# Shaping a nanobody against a DUF2017 family protein

The target is a DUF2017 family protein from Microbacteriaceae, or possibly one domain of it. The nanobody sits on a largely helical site near the C-terminal end of the sequence shown.

Target sequence: MNLTTERLIKLRADAQLERDTFLEHRVRMGEDPSVAYDLVPQVDELVVLTLRDEMLEERGQLAEYELARLAASSGSADADVHRANADRVEFELLREIAESVPELTVAVWRSADRLDL

Starting nanobody: QVQLQESGGGLVQSGGSLRLSCAASRNISSIEMAGWYRQAPGNQRELVASITNGGVTFYVDSVKGRFTISRDIAENTVYLQMNSLNPEDTAVYYCKGYFISGGRFRYYWGKGTQVTVSS

Modelled complex:
Amino acid sequence: MNLTTERLIKLRADAQLERDTFLEHRVRMGEDPSVAYDLVPQVDELVVLTLRDEMLEERGQLAEYELARLAASSGSADADVHRANADRVEFELLREIAESVPELTVAVWRSADRLDL
Amino acid sequence: QVQLQESGGGLVQSGGSLRLSCAASRNISSIEMAGWYRQAPGNQRELVASITNGGVTFYVDSVKGRFTISRDIAENTVYLQMNSLNPEDTAVYYCKGYFISGGRFRYYWGKGTQVTVSS
């Protein structure tokens, strides 16, 4: 992945709008604004999620990844295997993002910390 | 059980150097991504530098040009060379890493090593 400065600026602007939309929705649904603010991902974490999804889509793997995450939450005996596979795929993509776009490294570490390992 | 062990901290005068080491236990097969964090009293733990399996490094602005992260694959160890130290670098430094262990991704924190820079 080769990310230009202009593309990164665009991604951050879009992520800021998305973040504002999430906050507005949560407050409209009755959450305390301070609690809603803490629960919504930071701007660069949303950028990382967008890049992850774009990479999965470009590779034809987005649907398979989403199905694995759904199966991972099923409570079945196979859930742990599906979770391990999905975590591996996601971590590999996160590592690639950090290698390609060092400016996003902090957000990558925060995103990786959310994986239940 | 200790999966990451830091060493190399200590007391040093301003302008001095220290080299921190983070050794991974032998049951860890590879270091996929590793980083150094630091925490000064009253502050949150913050990322300082990181290195990926492909060798790509990242540094926060406050340490660029002064700190160098590296790894020794054969020794399964990550290093932080800290030059031109100043009192604001005083903190507990923690190693953190993402690893494959037993075919699964894991992350571990080290226990930390104190770095004190006197004026």

Residues are numbered sequentially along each chain, not by an antibody scheme. Every structure here is predicted, and every verdict on binding is computed from those structures rather than measured.

The site has two aromatic residues, F91 and W109, along with nonpolar P102, V106, A112 and L117 and charged R88, E92, R95, E99 and D113. Each mutant is made from, and compared with, the parent sequence, meaning the best design so far.

## The surface around target F91 and W109

Binder G35 in CDR1 grazes target W109, S50 in CDR2 rests against the same ring, and R106 in CDR3 has no steady partner. What happens with G35R, S50V and R106K together? The mutant ranks worse, and the model cannot place it reliably on the target. Larger side chains at 35 and 50 may crowd the tryptophan, though no single substitution can be blamed.

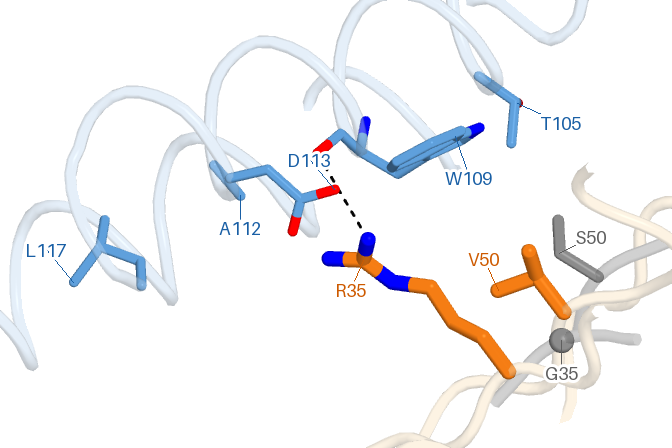
G35R and S50V near target T105, W109, A112, D113 and L117, with old side chains in gray, new ones in orange and target residues in blue. Throughout, dashed lines are the polar contacts of just the one model drawn; the text counts only contacts that most of the models share.

Binder E32 in CDR1 lies against target F91 and forms a salt bridge with R95. How does E32P fare? Predicted affinity is lower, and no dependable pose emerges. Proline removes the negative charge and restricts the backbone, and either change could matter.

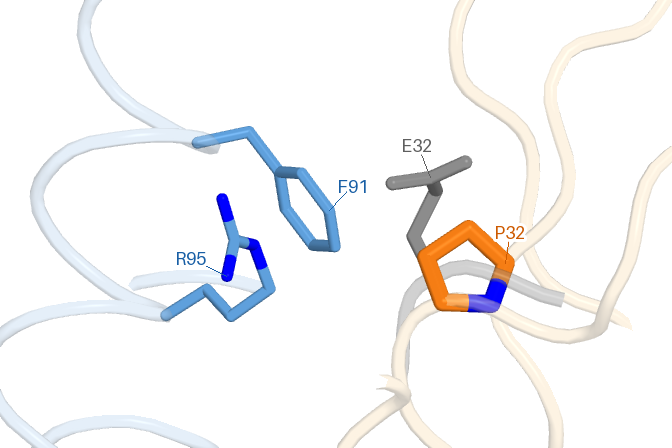
E32P beside target F91 and R95.

What does G35P do on its own, where the binder's glycine only brushes target W109? By the model, this mutant is less likely to bind, and its placement is uncertain. Proline adds bulk and lacks a backbone NH, so it may disturb the strand that faces the tryptophan.

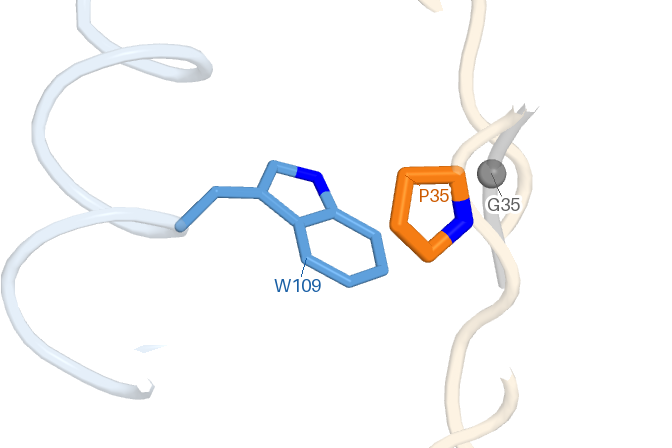
G35P laid onto the parent's pose, with target W109.

Binder M33 in CDR1 touches both target F91 and W109, while Y107 in CDR3 leans on target L117. What comes of pairing M33I with Y107F? The pair is computed to be unfavorable, with no trustworthy complex to inspect. Branched isoleucine may not span the two rings as flexible methionine does, but the loss of the tyrosine hydroxyl could also contribute.

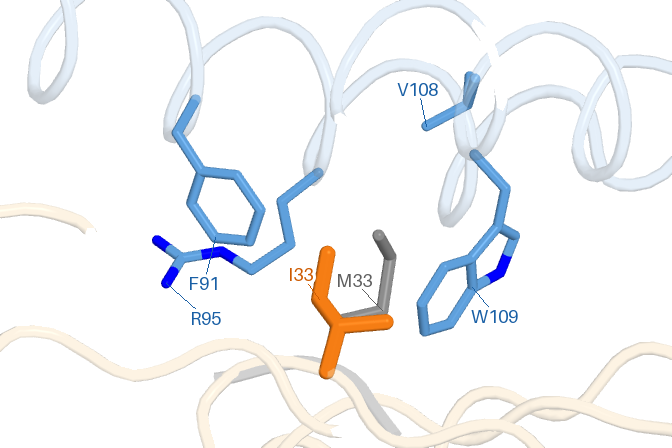
M33I overlaid on the parent's pose among target F91, R95, V108 and W109.

## Along the target from R88 to V106

Binder F58 in CDR2 covers target P102, T105 and V106. What is the effect of F58N? The mutant is predicted to bind more weakly, and the model settles on no clear pose. A small polar amide is probably a poor replacement for a broad ring on this mostly nonpolar patch.

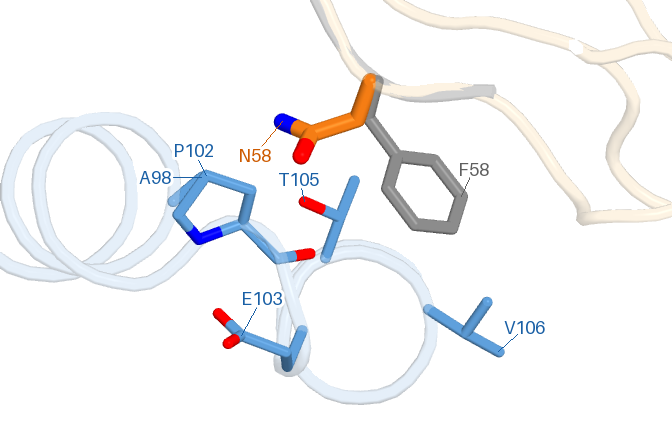
F58N laid onto the parent's pose, with target A98, P102, E103, T105 and V106.

Binder N53 in CDR2 makes only glancing contact with target R95 and E99, and G103 in CDR3 has no consistent contact. How do N53S and G103D change things? Predicted affinity is far higher, and both substitutions enter the parent sequence.

S53 still only skims R95 and E99, and D103 just reaches target R88. Elsewhere, binder K96 and Y98 gain hydrogen bonds to the backbone of target L117, and binder I100 settles against R88. An aspartate near that arginine may help position CDR3, or the smaller serine may ease the fit of CDR2. Their contributions cannot be separated.

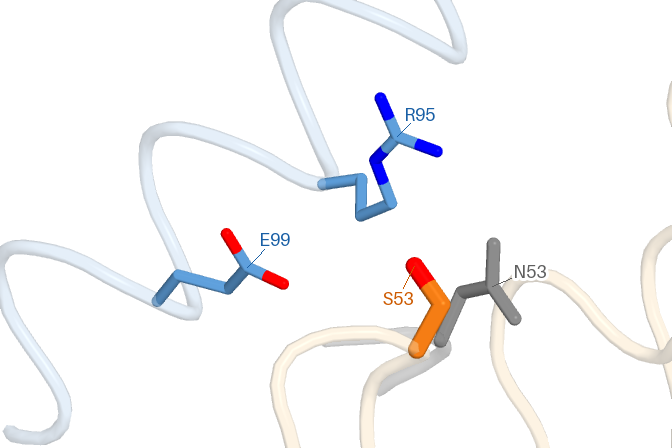
N53S beside target R95 and E99.

Binder E32 has target F91 as a packing partner and R95 as a charge partner. What follows from E32L? This mutant ranks far worse. Leucine only grazes target F91, E92 and R95, and the hydrogen bonds from binder K96 and Y98 to target L117 disappear, although F58 and Y98 pick up other contacts. Taken with E32P, this suggests that the salt bridge matters and that nonpolar surface does not replace it.

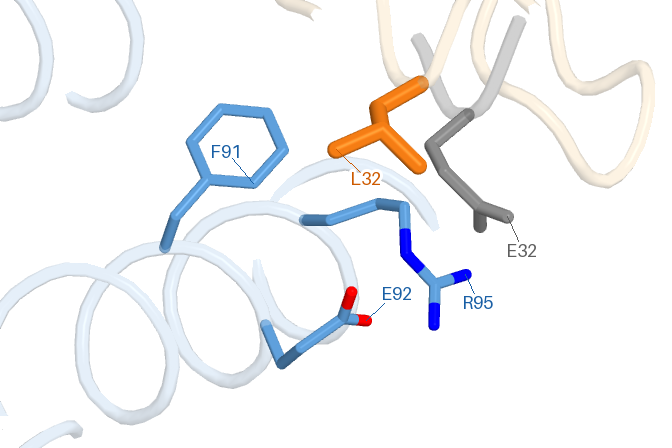
E32L with target F91, E92 and R95.

## The target's C-terminal tail

In the parent sequence, binder Y107 lies against target D116 and L117 and hydrogen-bonds to the backbone of D116. Where does Y107N lead? The mutant is predicted to bind more tightly, so N107 is carried forward.

Asparagine hydrogen-bonds to the backbone of target L117, while binder K96 and Y98 give up their bonds to it. Y98 instead meets target A112 and bonds to the backbone of D113, and binder M33 trades target R95 for V108. A short amide seems to suit the exposed backbone at the end of the chain better than a bulky ring does.

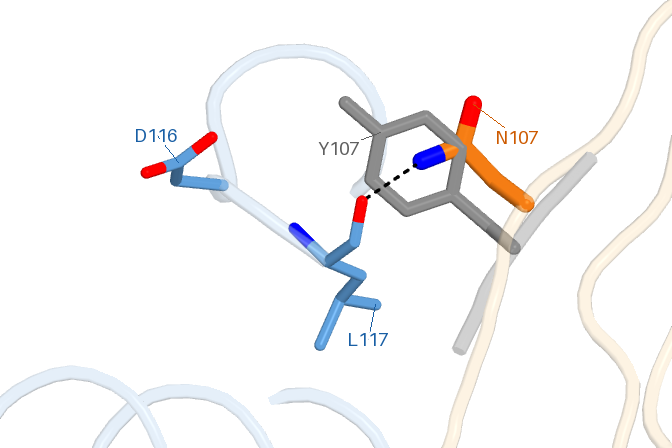
Y107N next to target D116 and L117.

## The CDR2 turn and the residues facing target W109

Binder A34 in CDR1 and G97 in CDR3 lightly touch target W109, and the backbone of G54 in CDR2 hydrogen-bonds to target E99. What do A34K, G54V and G97A do in combination? The model finds this mutant far less likely to bind and gives it no reliable pose. Valine may strain a turn that glycine adopts easily, or the other two substitutions may crowd the nanobody's own fold.

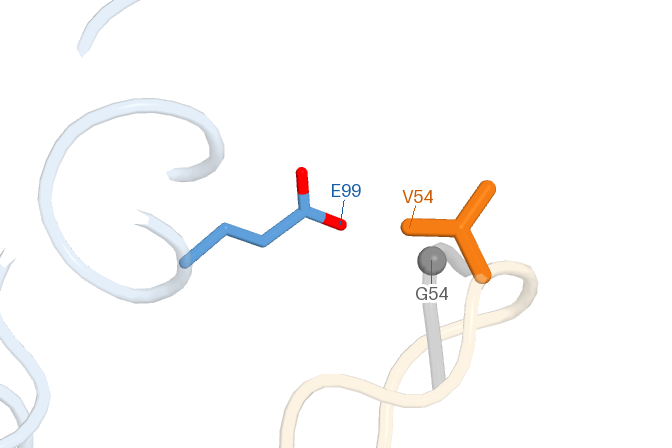
G54V superimposed on the parent's pose, with target E99.

Binder G35 scarcely meets target W109, and S53 sits at the fringe of target R95 and E99. What if each gains a methyl group, through G35A and S53T? Predicted affinity is far lower. A35 now presses on W109 and T53 on R95, while binder M33 loses target V108. These contacts do not readily explain so large a drop, and they show that added packing need not mean a better fit.

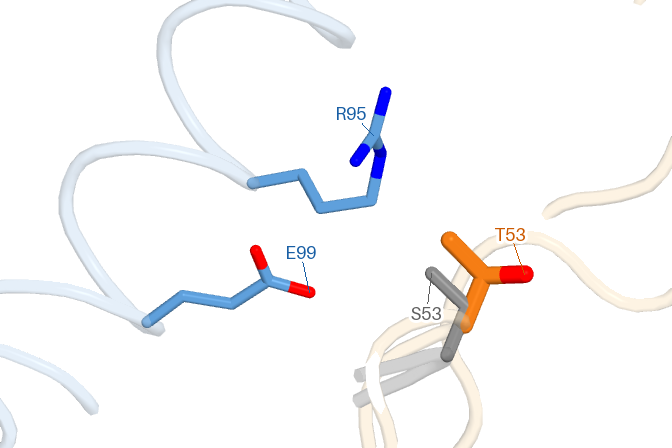
S53T near target R95 and E99.

Binder S50 both touches and hydrogen-bonds to target W109, S53 brushes target R95 and E99, and G54 offers its backbone to E99. How does CDR2 respond to S50E, S53I and G54L? The combination is computed to be strongly unfavorable, and the binding geometry is unresolved. All three side chains grow, which may keep the loop from approaching the target closely.

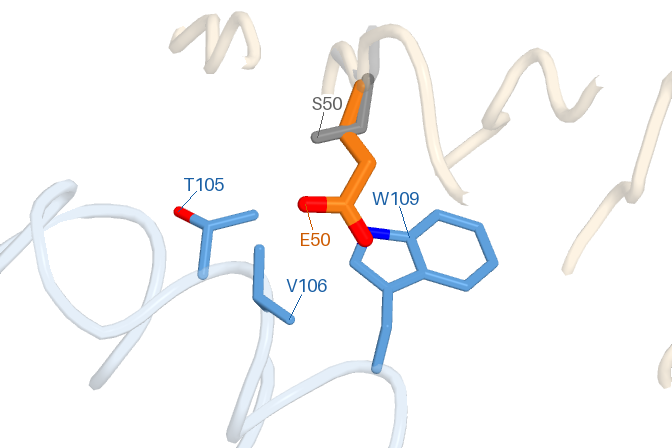
S50E from the triple mutant, laid onto the parent's pose with target T105, V106 and W109.

## Side-chain contacts of CDR3 and CDR2

Binder F105 in CDR3 spreads across target R88, F91 and E92. What does F105E bring? It ranks worse than the parent sequence. The glutamate holds no steady contact, binder M33 shifts from target F91 to R95, and binder E32 ends up near the like charge of target E92. Losing nonpolar cover over F91 is a plausible cause.

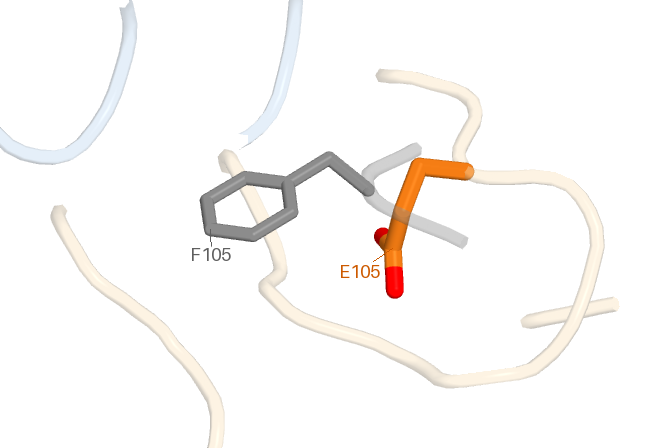
F105E, with the parent binder laid onto the mutant's pose and no target residue near enough to be drawn.

The ring of binder F58 rests on target T105 and V106 in the current parent sequence. How does F58L compare? The mutant is predicted to bind far more weakly, with no convincing placement. Since both asparagine and leucine lose here, hydrophobicity alone seems insufficient, and the reach or flat shape of the ring probably matters.

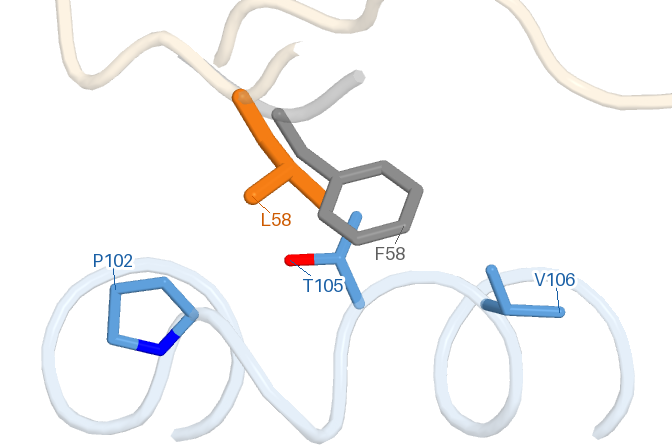
F58L with target P102, T105 and V106.

Binder S50 sits against target W109 and shares a hydrogen bond with it. What does S50E do alone? It ranks far worse, and the model cannot fix its position. This substitution is therefore enough for a large loss without S53I or G54L, though that does not clear those two. Together with the mutant containing S50V, it suggests that the space beside the tryptophan suits a small hydroxyl side chain.

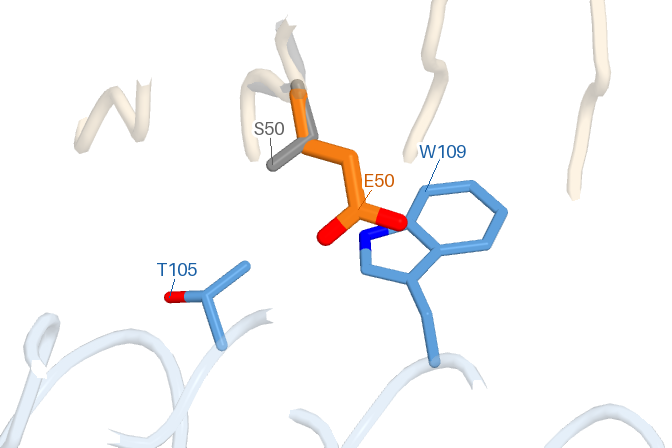
S50E alone, overlaid on the parent's pose with target T105 and W109.

Binder Y98 in CDR3 nestles among target F91, W109, A112 and L117, hydrogen-bonding to the backbones of A112 and D113 and to the D113 side chain. What is the result of Y98R? Binding is far less likely, by the model, and no well-defined complex appears. Arginine could in principle pair with D113, but it probably cannot fill this nonpolar space as the tyrosine ring does.

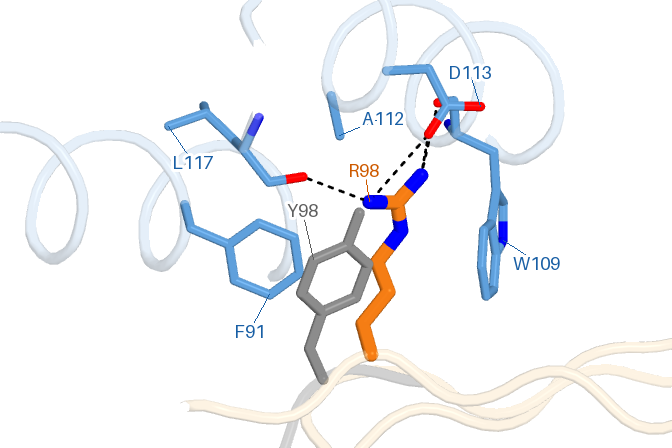
Y98R among target F91, W109, A112, D113 and L117.

Binder F105 contacts target R88, F91 and E92, so what happens when F105N puts a neutral amide there? Predicted affinity is lower. Asparagine keeps only the F91 contact, and new packing by binder E32 and M33 on target R95, and by F58 on target P102, does not make up the difference. As with glutamate, a polar side chain seems a poor match for this spot.

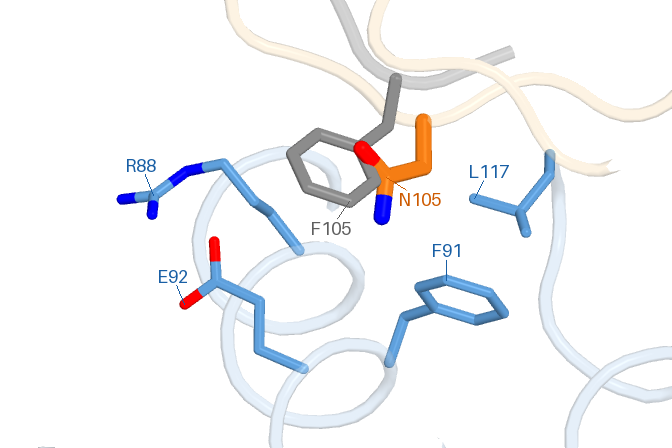
F105N with target R88, F91, E92 and L117.

Binder I28 in CDR1 has no stable target contact, R104 in CDR3 just reaches target A84, and F105 lies over target R88, F91 and E92. How do I28S, R104E and F105L fare together? The mutant ranks better and becomes the parent sequence.

L105 lies against target F91 and L117. Binder T52 gains contact with target R95, F58 with P102 and I100 with R88, while binder M33 loses target V108 and Y98 loses its A112 packing and its bond to the D113 backbone. Leucine may preserve the nonpolar cover that glutamate and asparagine lack, and R104E may ease repulsion near target R88, but none of the three substitutions is tested alone.

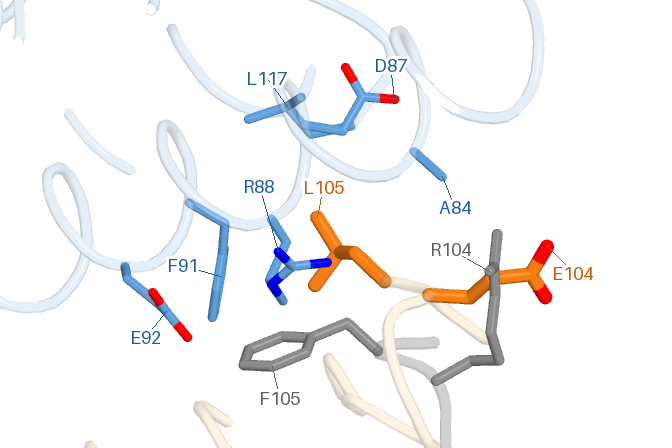
F105L and R104E with target A84, D87, R88, F91, E92 and L117.

## The interface as a whole

The best design carries I28S, N53S, G103D, R104E, F105L and Y107N. It ranks far better than the starting nanobody, and its interface is predicted with confidence.

Its sequence: QVQLQESGGGLVQSGGSLRLSCAASRNSSSIEMAGWYRQAPGNQRELVASITSGGVTFYVDSVKGRFTISRDIAENTVYLQMNSLNPEDTAVYYCKGYFISGDELRNYWGKGTQVTVSS

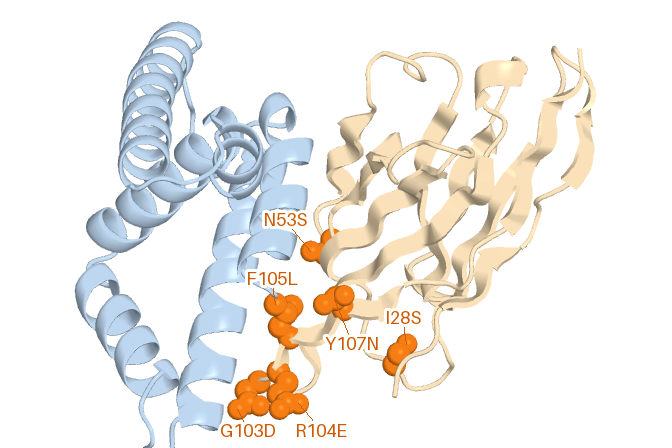
The whole final complex, with the target in pale blue, the binder in pale orange and side chains that differ from the start as orange spheres.

The predictions favor a binder that surrounds target F91 and W109 with nonpolar surface. Binder M33 and the ring of Y98 touch both, framework Y37 and L47 join K96 against W109, and a hydrophobic residue at 105 covers F91. An aromatic ring at binder 58 suits the patch formed by target P102, T105 and V106.

Around that core, the model prefers well-matched polar partners. Acidic binder E32 pairs with target R95, which also hydrogen-bonds to binder S53 in the best design. Binder T52 and the G54 backbone bond to target E99, the D103 backbone bonds to target R88, and a short amide at 107 meets the backbone of target L117.

The predictions also favor keeping binder positions 35, 50, 53 and 54 small. Every mutant that enlarges one ranks worse, although only G35P and S50E are tested singly. The other changes to avoid, by the model, are removing the charge at 32, giving up the rings at 58 or 98, and placing a polar side chain at 105.